Engineer: The target is the 8-oxo-dGTP pyrophosphatase MutT, a NUDIX enzyme from Devosiaceae: MIEKVCALPYRETSSALEVLSFLHPLAGRQFVKGTLETYEQPAIGAERELREESGLSIAASPILLGRDVIGFPPVPWHFYAFETTDLPDVSNHWTEDGGGLLFSFFWHPLDRDLNGEWHPIFHQAYRTIRASLPLIVRSDDRA

The starting nanobody, numbered sequentially along its chain, is: QVQLQESGGGLVQPGGSLRLSCAASGTVILDFGAGWYRQAPGKERELVASINFFDKTNYAESVEGRFTISRDNVKNTLYLQMNSLKPEDTAMYYCRDFDTDSWGQGTQVTVSS

Analyst: Every structure and binding effect here is a computed prediction, not a measurement.

Engineer: What do F32L in CDR1 and F98Y in CDR3 do?

Analyst: Predicted affinity decreases sharply. Originally, F32 rests against the target's A27, Q30, K33, H119, I121 and F122, and F98 against its L26. The swaps remove one ring and add a hydroxyl to the other, but the model finds no reliable binding arrangement, so neither can be singled out.

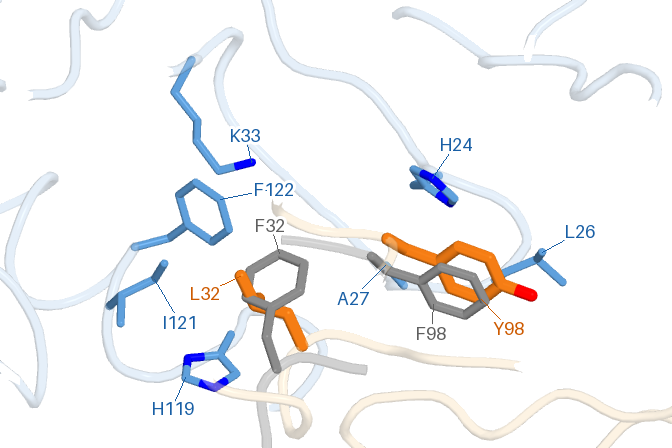
F32L and F98Y near target L26, A27, H119 and F122, with old side chains gray, new ones orange and target residues blue. Dashes in these pictures mark polar contacts in a single prediction; the discussion ignores those that don't recur across predictions.

Engineer: How about S50G in CDR2 with D101G in CDR3?

Analyst: That design ranks lower. S50 only grazes the target's L26, D101 sits near the like-charged target D97, and neither glycine keeps a steady contact. The binder's N58 now meets L26. Removing a repulsion should help, so these contacts don't explain the loss.

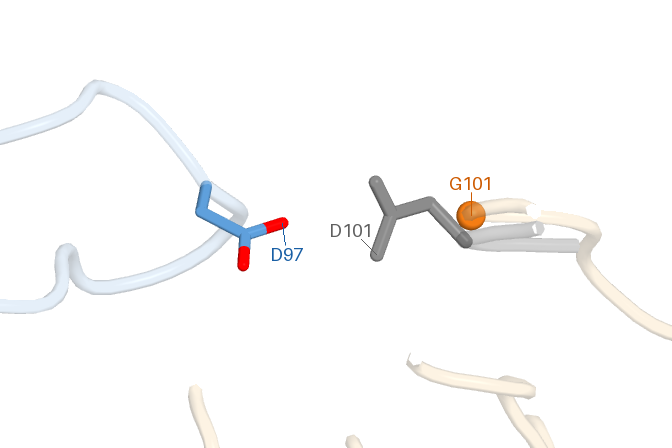
D101G beside target D97.

Engineer: And I29Y in CDR1, with S50L and F53M in CDR2?

Analyst: The predicted effect is neutral, so the start remains the reference. The binder shifts position. Y29 trades contact with target P73 for H119, I121 and a hydrogen bond to F72's backbone. M53 leaves target P120, keeps H119, reaches A27 and W118, and bonds backbone to backbone with L26. L50 has no steady partner. Elsewhere, binder D31 gains a hydrogen bond to H119 while D99 loses its salt bridge to target K4. Gains and losses may cancel.

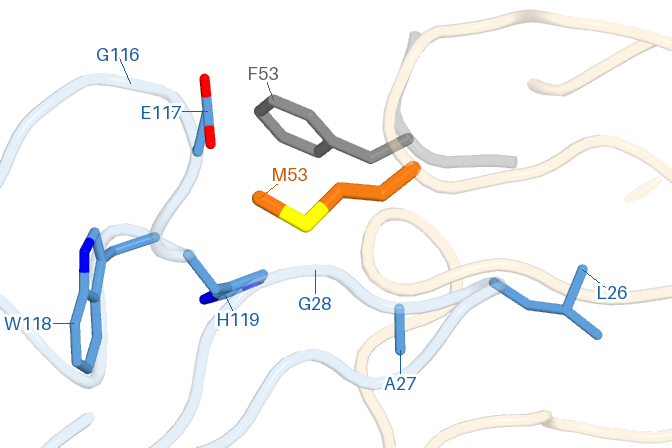
F53M near target L26, A27, W118 and H119, with the old binder laid onto the new pose.

Engineer: What about T27Y in CDR1, together with F53V and F98I?

Analyst: The combination is predicted to be strongly deleterious, with no dependable docking. In the reference, T27 brushes target I2, F53 lies against H119 and P120, and F98 against L26. Short, branched side chains may cover those surfaces less well than rings, though the bulky Y27 could also contribute.

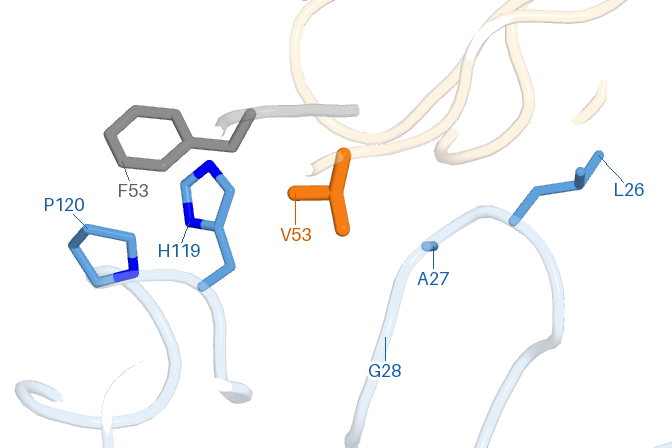
F53V near target A27, H119 and P120.

Engineer: Suppose CDR2 takes F54E and N58V.

Analyst: Predicted affinity increases, and this becomes the reference. V58 settles against target L26, which asparagine only skimmed, a sensible nonpolar pairing. E54 gives up phenylalanine's contacts with target E117 and W118 and just reaches G116, but neighboring F53 takes over E117 and W118. Either change could supply the gain.

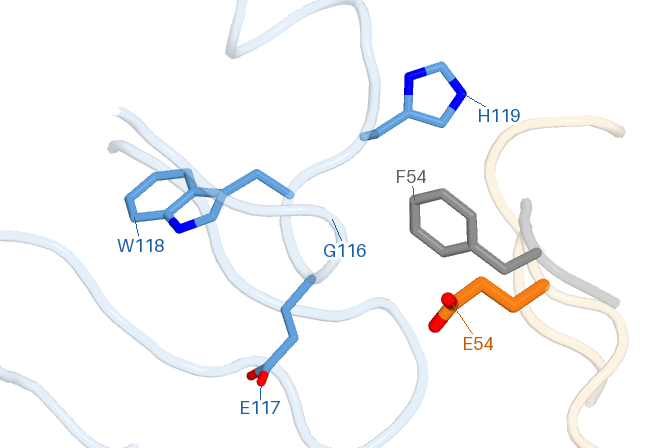
F54E beside target G116, E117 and W118.

Engineer: From there, T27I with D99L in CDR3?

Analyst: The predicted effect is negative. I27 keeps threonine's contact with target P73 and adds I2. However, D99 forms salt bridges with target K4 and K33, plus a backbone hydrogen bond to K33, whereas L99 has only a backbone bond to K4. Leaving those lysines without their acidic partner is the likelier cost.

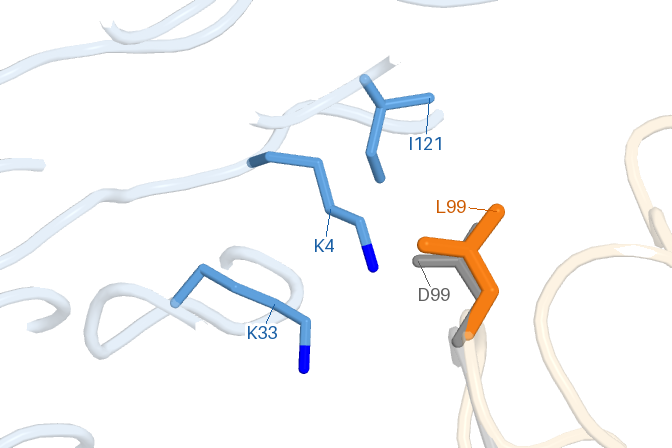
D99L near target K4 and K33.

Engineer: How do F32Q, F53Y and D99S fare?

Analyst: They rank far lower, and the modelled placement is too uncertain to read contacts from. Glutamine puts a polar group where F32 meets target A27, H119, I121 and F122. Serine removes the charge facing K4 and K33. Tyrosine keeps the ring that lies against E117, W118 and H119, so it looks the mildest change, but that is an inference.

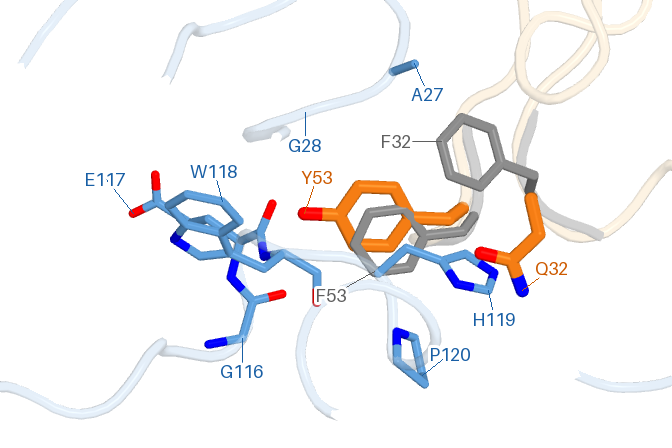
F53Y and F32Q near target A27, W118 and H119, with the variant laid onto the earlier design's pose.

Engineer: What happens with F32L, E54W and D101K?

Analyst: They are predicted to be beneficial, and all carry into the new reference. W54 hydrogen-bonds to target G116's backbone and lies along E117, W118 and H119, while F53 releases E117 and W118. Tryptophan offers that loop both a broad ring and a hydrogen-bond donor. K101 replaces an acid near target E53 with salt bridges to E49 and E53, and bonds to K33's backbone. L32 keeps target A27 and H119 but loses I121 and F122. The credit can't be divided, though leucine at 32 is evidently tolerable here.

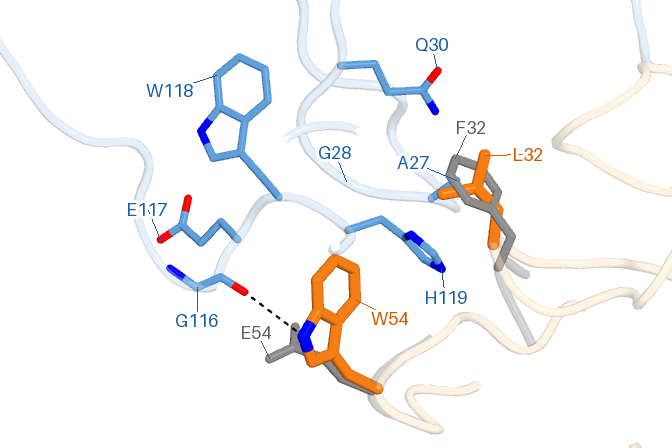
F32L and E54W near target A27, G116, E117, W118 and H119.

Engineer: And S50G, W54S and F98M on that background?

Analyst: Predicted affinity decreases steeply. S54 loses tryptophan's hydrogen bond and broad contact, merely brushing target G116. M98 keeps target L26 but loses A27, and G50, like serine, hardly reaches L26. Binder F53 also slips off P120, and D99 loses its backbone bond to K33. Since an earlier reference managed with little contact at 54, the damage may be shared.

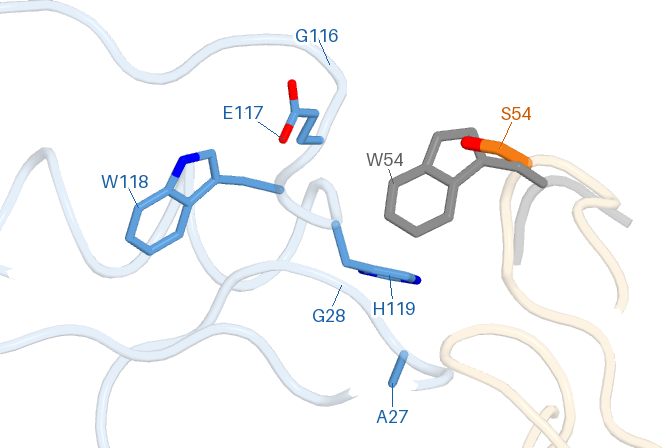
W54S beside target G116, E117, W118 and H119.

Engineer: What of F53Y, V58N and K101D?

Analyst: The design ranks about level with the reference, which stays. Y53 holds target H119 and P120 as phenylalanine does, and N58 still meets L26. D101 forfeits lysine's salt bridges and hydrogen bond and sits near the like-charged target E53. Either those bonds matter less than they appear to, or another swap compensates.

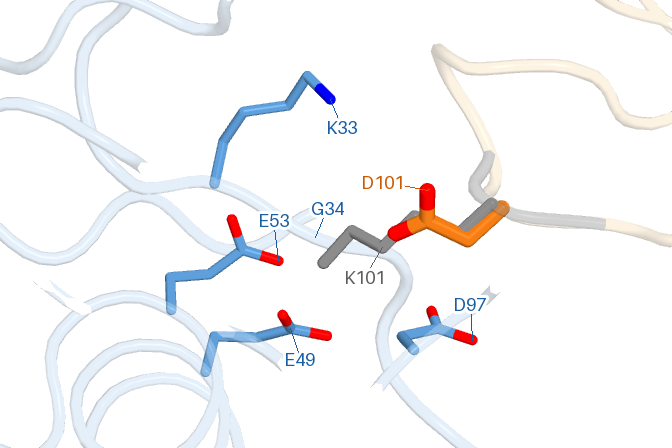
K101D near target K33, E49 and E53.

Engineer: How about D31E in CDR1, with D99E and T100S in CDR3?

Analyst: The predicted effect is strongly negative, conservative as they look. E31 loses aspartate's hydrogen bond to target H119, S100 loses a faint contact with T35, and binder L32 comes away from A27. E99 retains the salt bridges to K4 and K33, but not the backbone bond to K33. The acids' length may matter as well as their charge.

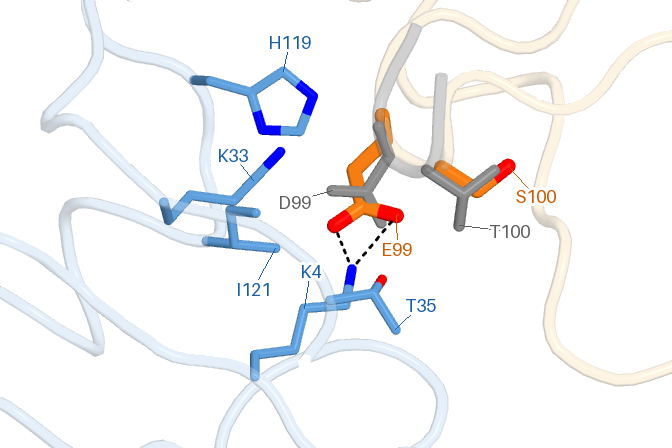
D99E and T100S near target K4, K33 and T35.

Engineer: What if L32F is paired with F53L?

Analyst: That ranks much lower. F32 regains target I121 and F122 and keeps H119, but drops A27. L53 leaves H119 and P120 and only grazes A27. Binder D31 and W54 also lose their contacts with H119, which suggests the ring at 53 helps seat its neighbors around that histidine.

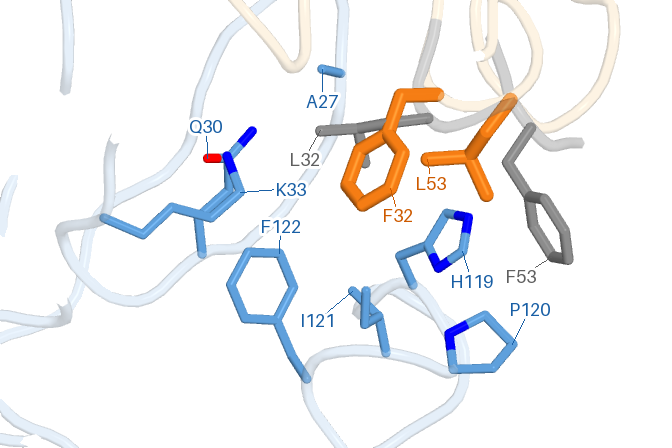
L32F and F53L near target A27, H119, P120, I121 and F122.

Engineer: And F53L with T100S?

Analyst: This pair is predicted to be highly deleterious, leaving no trustworthy bound structure. F53 lies against target H119 and P120, whereas T100 scarcely reaches T35, so leucine is the likelier cause. Still, each swap has appeared in another design with a large predicted loss, and neither is isolated.

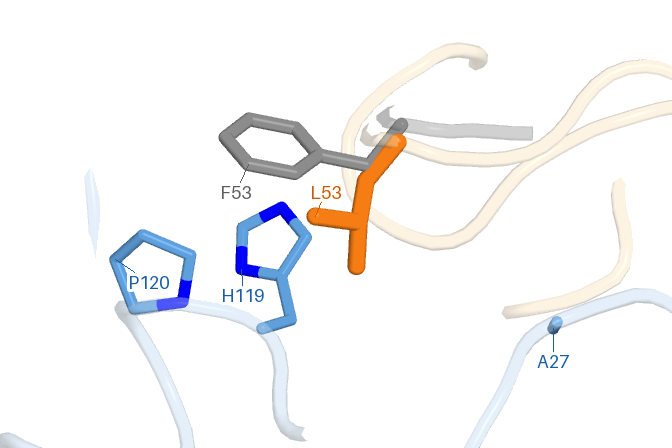
F53L near target A27, H119 and P120.

Engineer: What do I29T, F53Y and D55G do?

Analyst: Predicted affinity increases, so they join the reference. Y53 preserves the ring against target H119 and P120. T29, like isoleucine, only skims target F72 and P73, and CDR2 position 55 has no steady contact before or after. Binder F98 even loses target A27. The contacts don't explain the gain, although glycine might ease the turn beside W54.

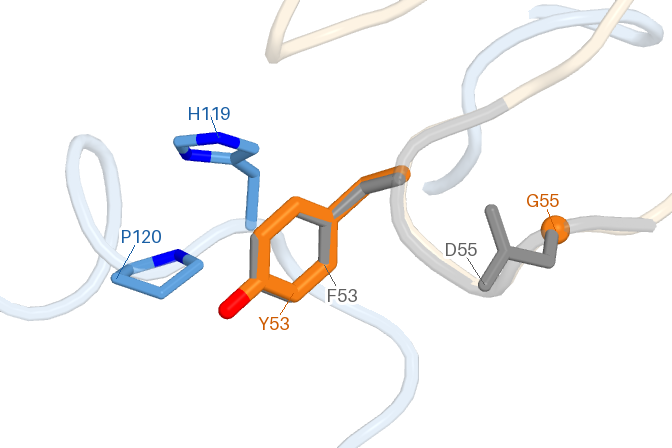
F53Y and D55G, shown with target H119 and P120.

Engineer: What about N52D in CDR2, with F98Y and D99Y?

Analyst: Predicted affinity decreases greatly, and no credible binding mode emerges. D52 puts a charge where asparagine brushes the nonpolar target L26 and A27. Y98 adds a hydroxyl near L26, and Y99 removes the acid paired with K4 and K33. Any of these could contribute.

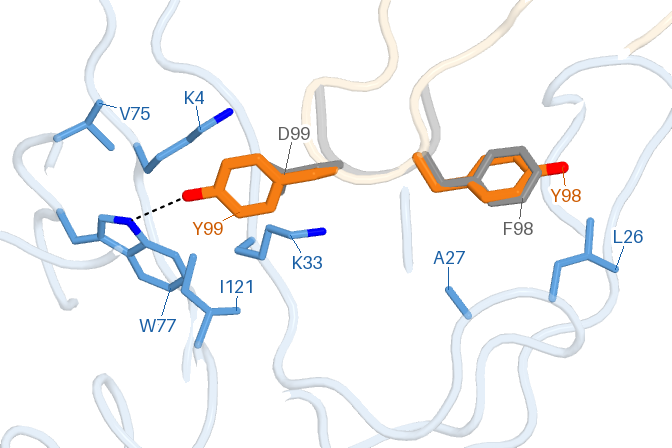
D99Y and F98Y near target K4, L26, A27 and K33.

Engineer: Which design is best overall?

Analyst: The one carrying I29T, F32L, F53Y, F54W, D55G, N58V and D101K. It ranks far above the start, with a confidently predicted interface.

Its sequence is: QVQLQESGGGLVQPGGSLRLSCAASGTVTLDLGAGWYRQAPGKERELVASINYWGKTVYAESVEGRFTISRDNVKNTLYLQMNSLKPEDTAMYYCRDFDTKSWGQGTQVTVSS

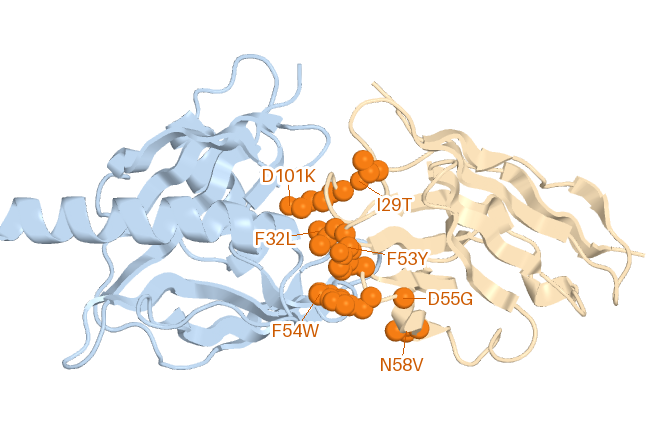
The whole final complex, with the target pale blue, the binder pale orange and side chains that differ from the start as orange spheres.

Engineer: So what does this target want from a binder?

Analyst: The predictions favor covering the target's G116 to P120 stretch with rings: tyrosine or phenylalanine at binder position 53, and tryptophan at 54. D31 hydrogen-bonds to target H119, and a nonpolar residue at 32 meets H119 and A27. Target L26 is covered by the binder's L47, V58 and F98.

They also favor aspartate at 99, facing target K4 and K33. Binder R96 pairs with target D97, and K101 suits E49 and E53, though its benefit is less certain.

Avoid leucine or valine at 53, and be wary of replacing F98 or D99, since every design that does so ranks lower. The same holds for S50G and T100S. All these swaps come in combinations, so the lessons are patterns in the predictions, not isolated effects.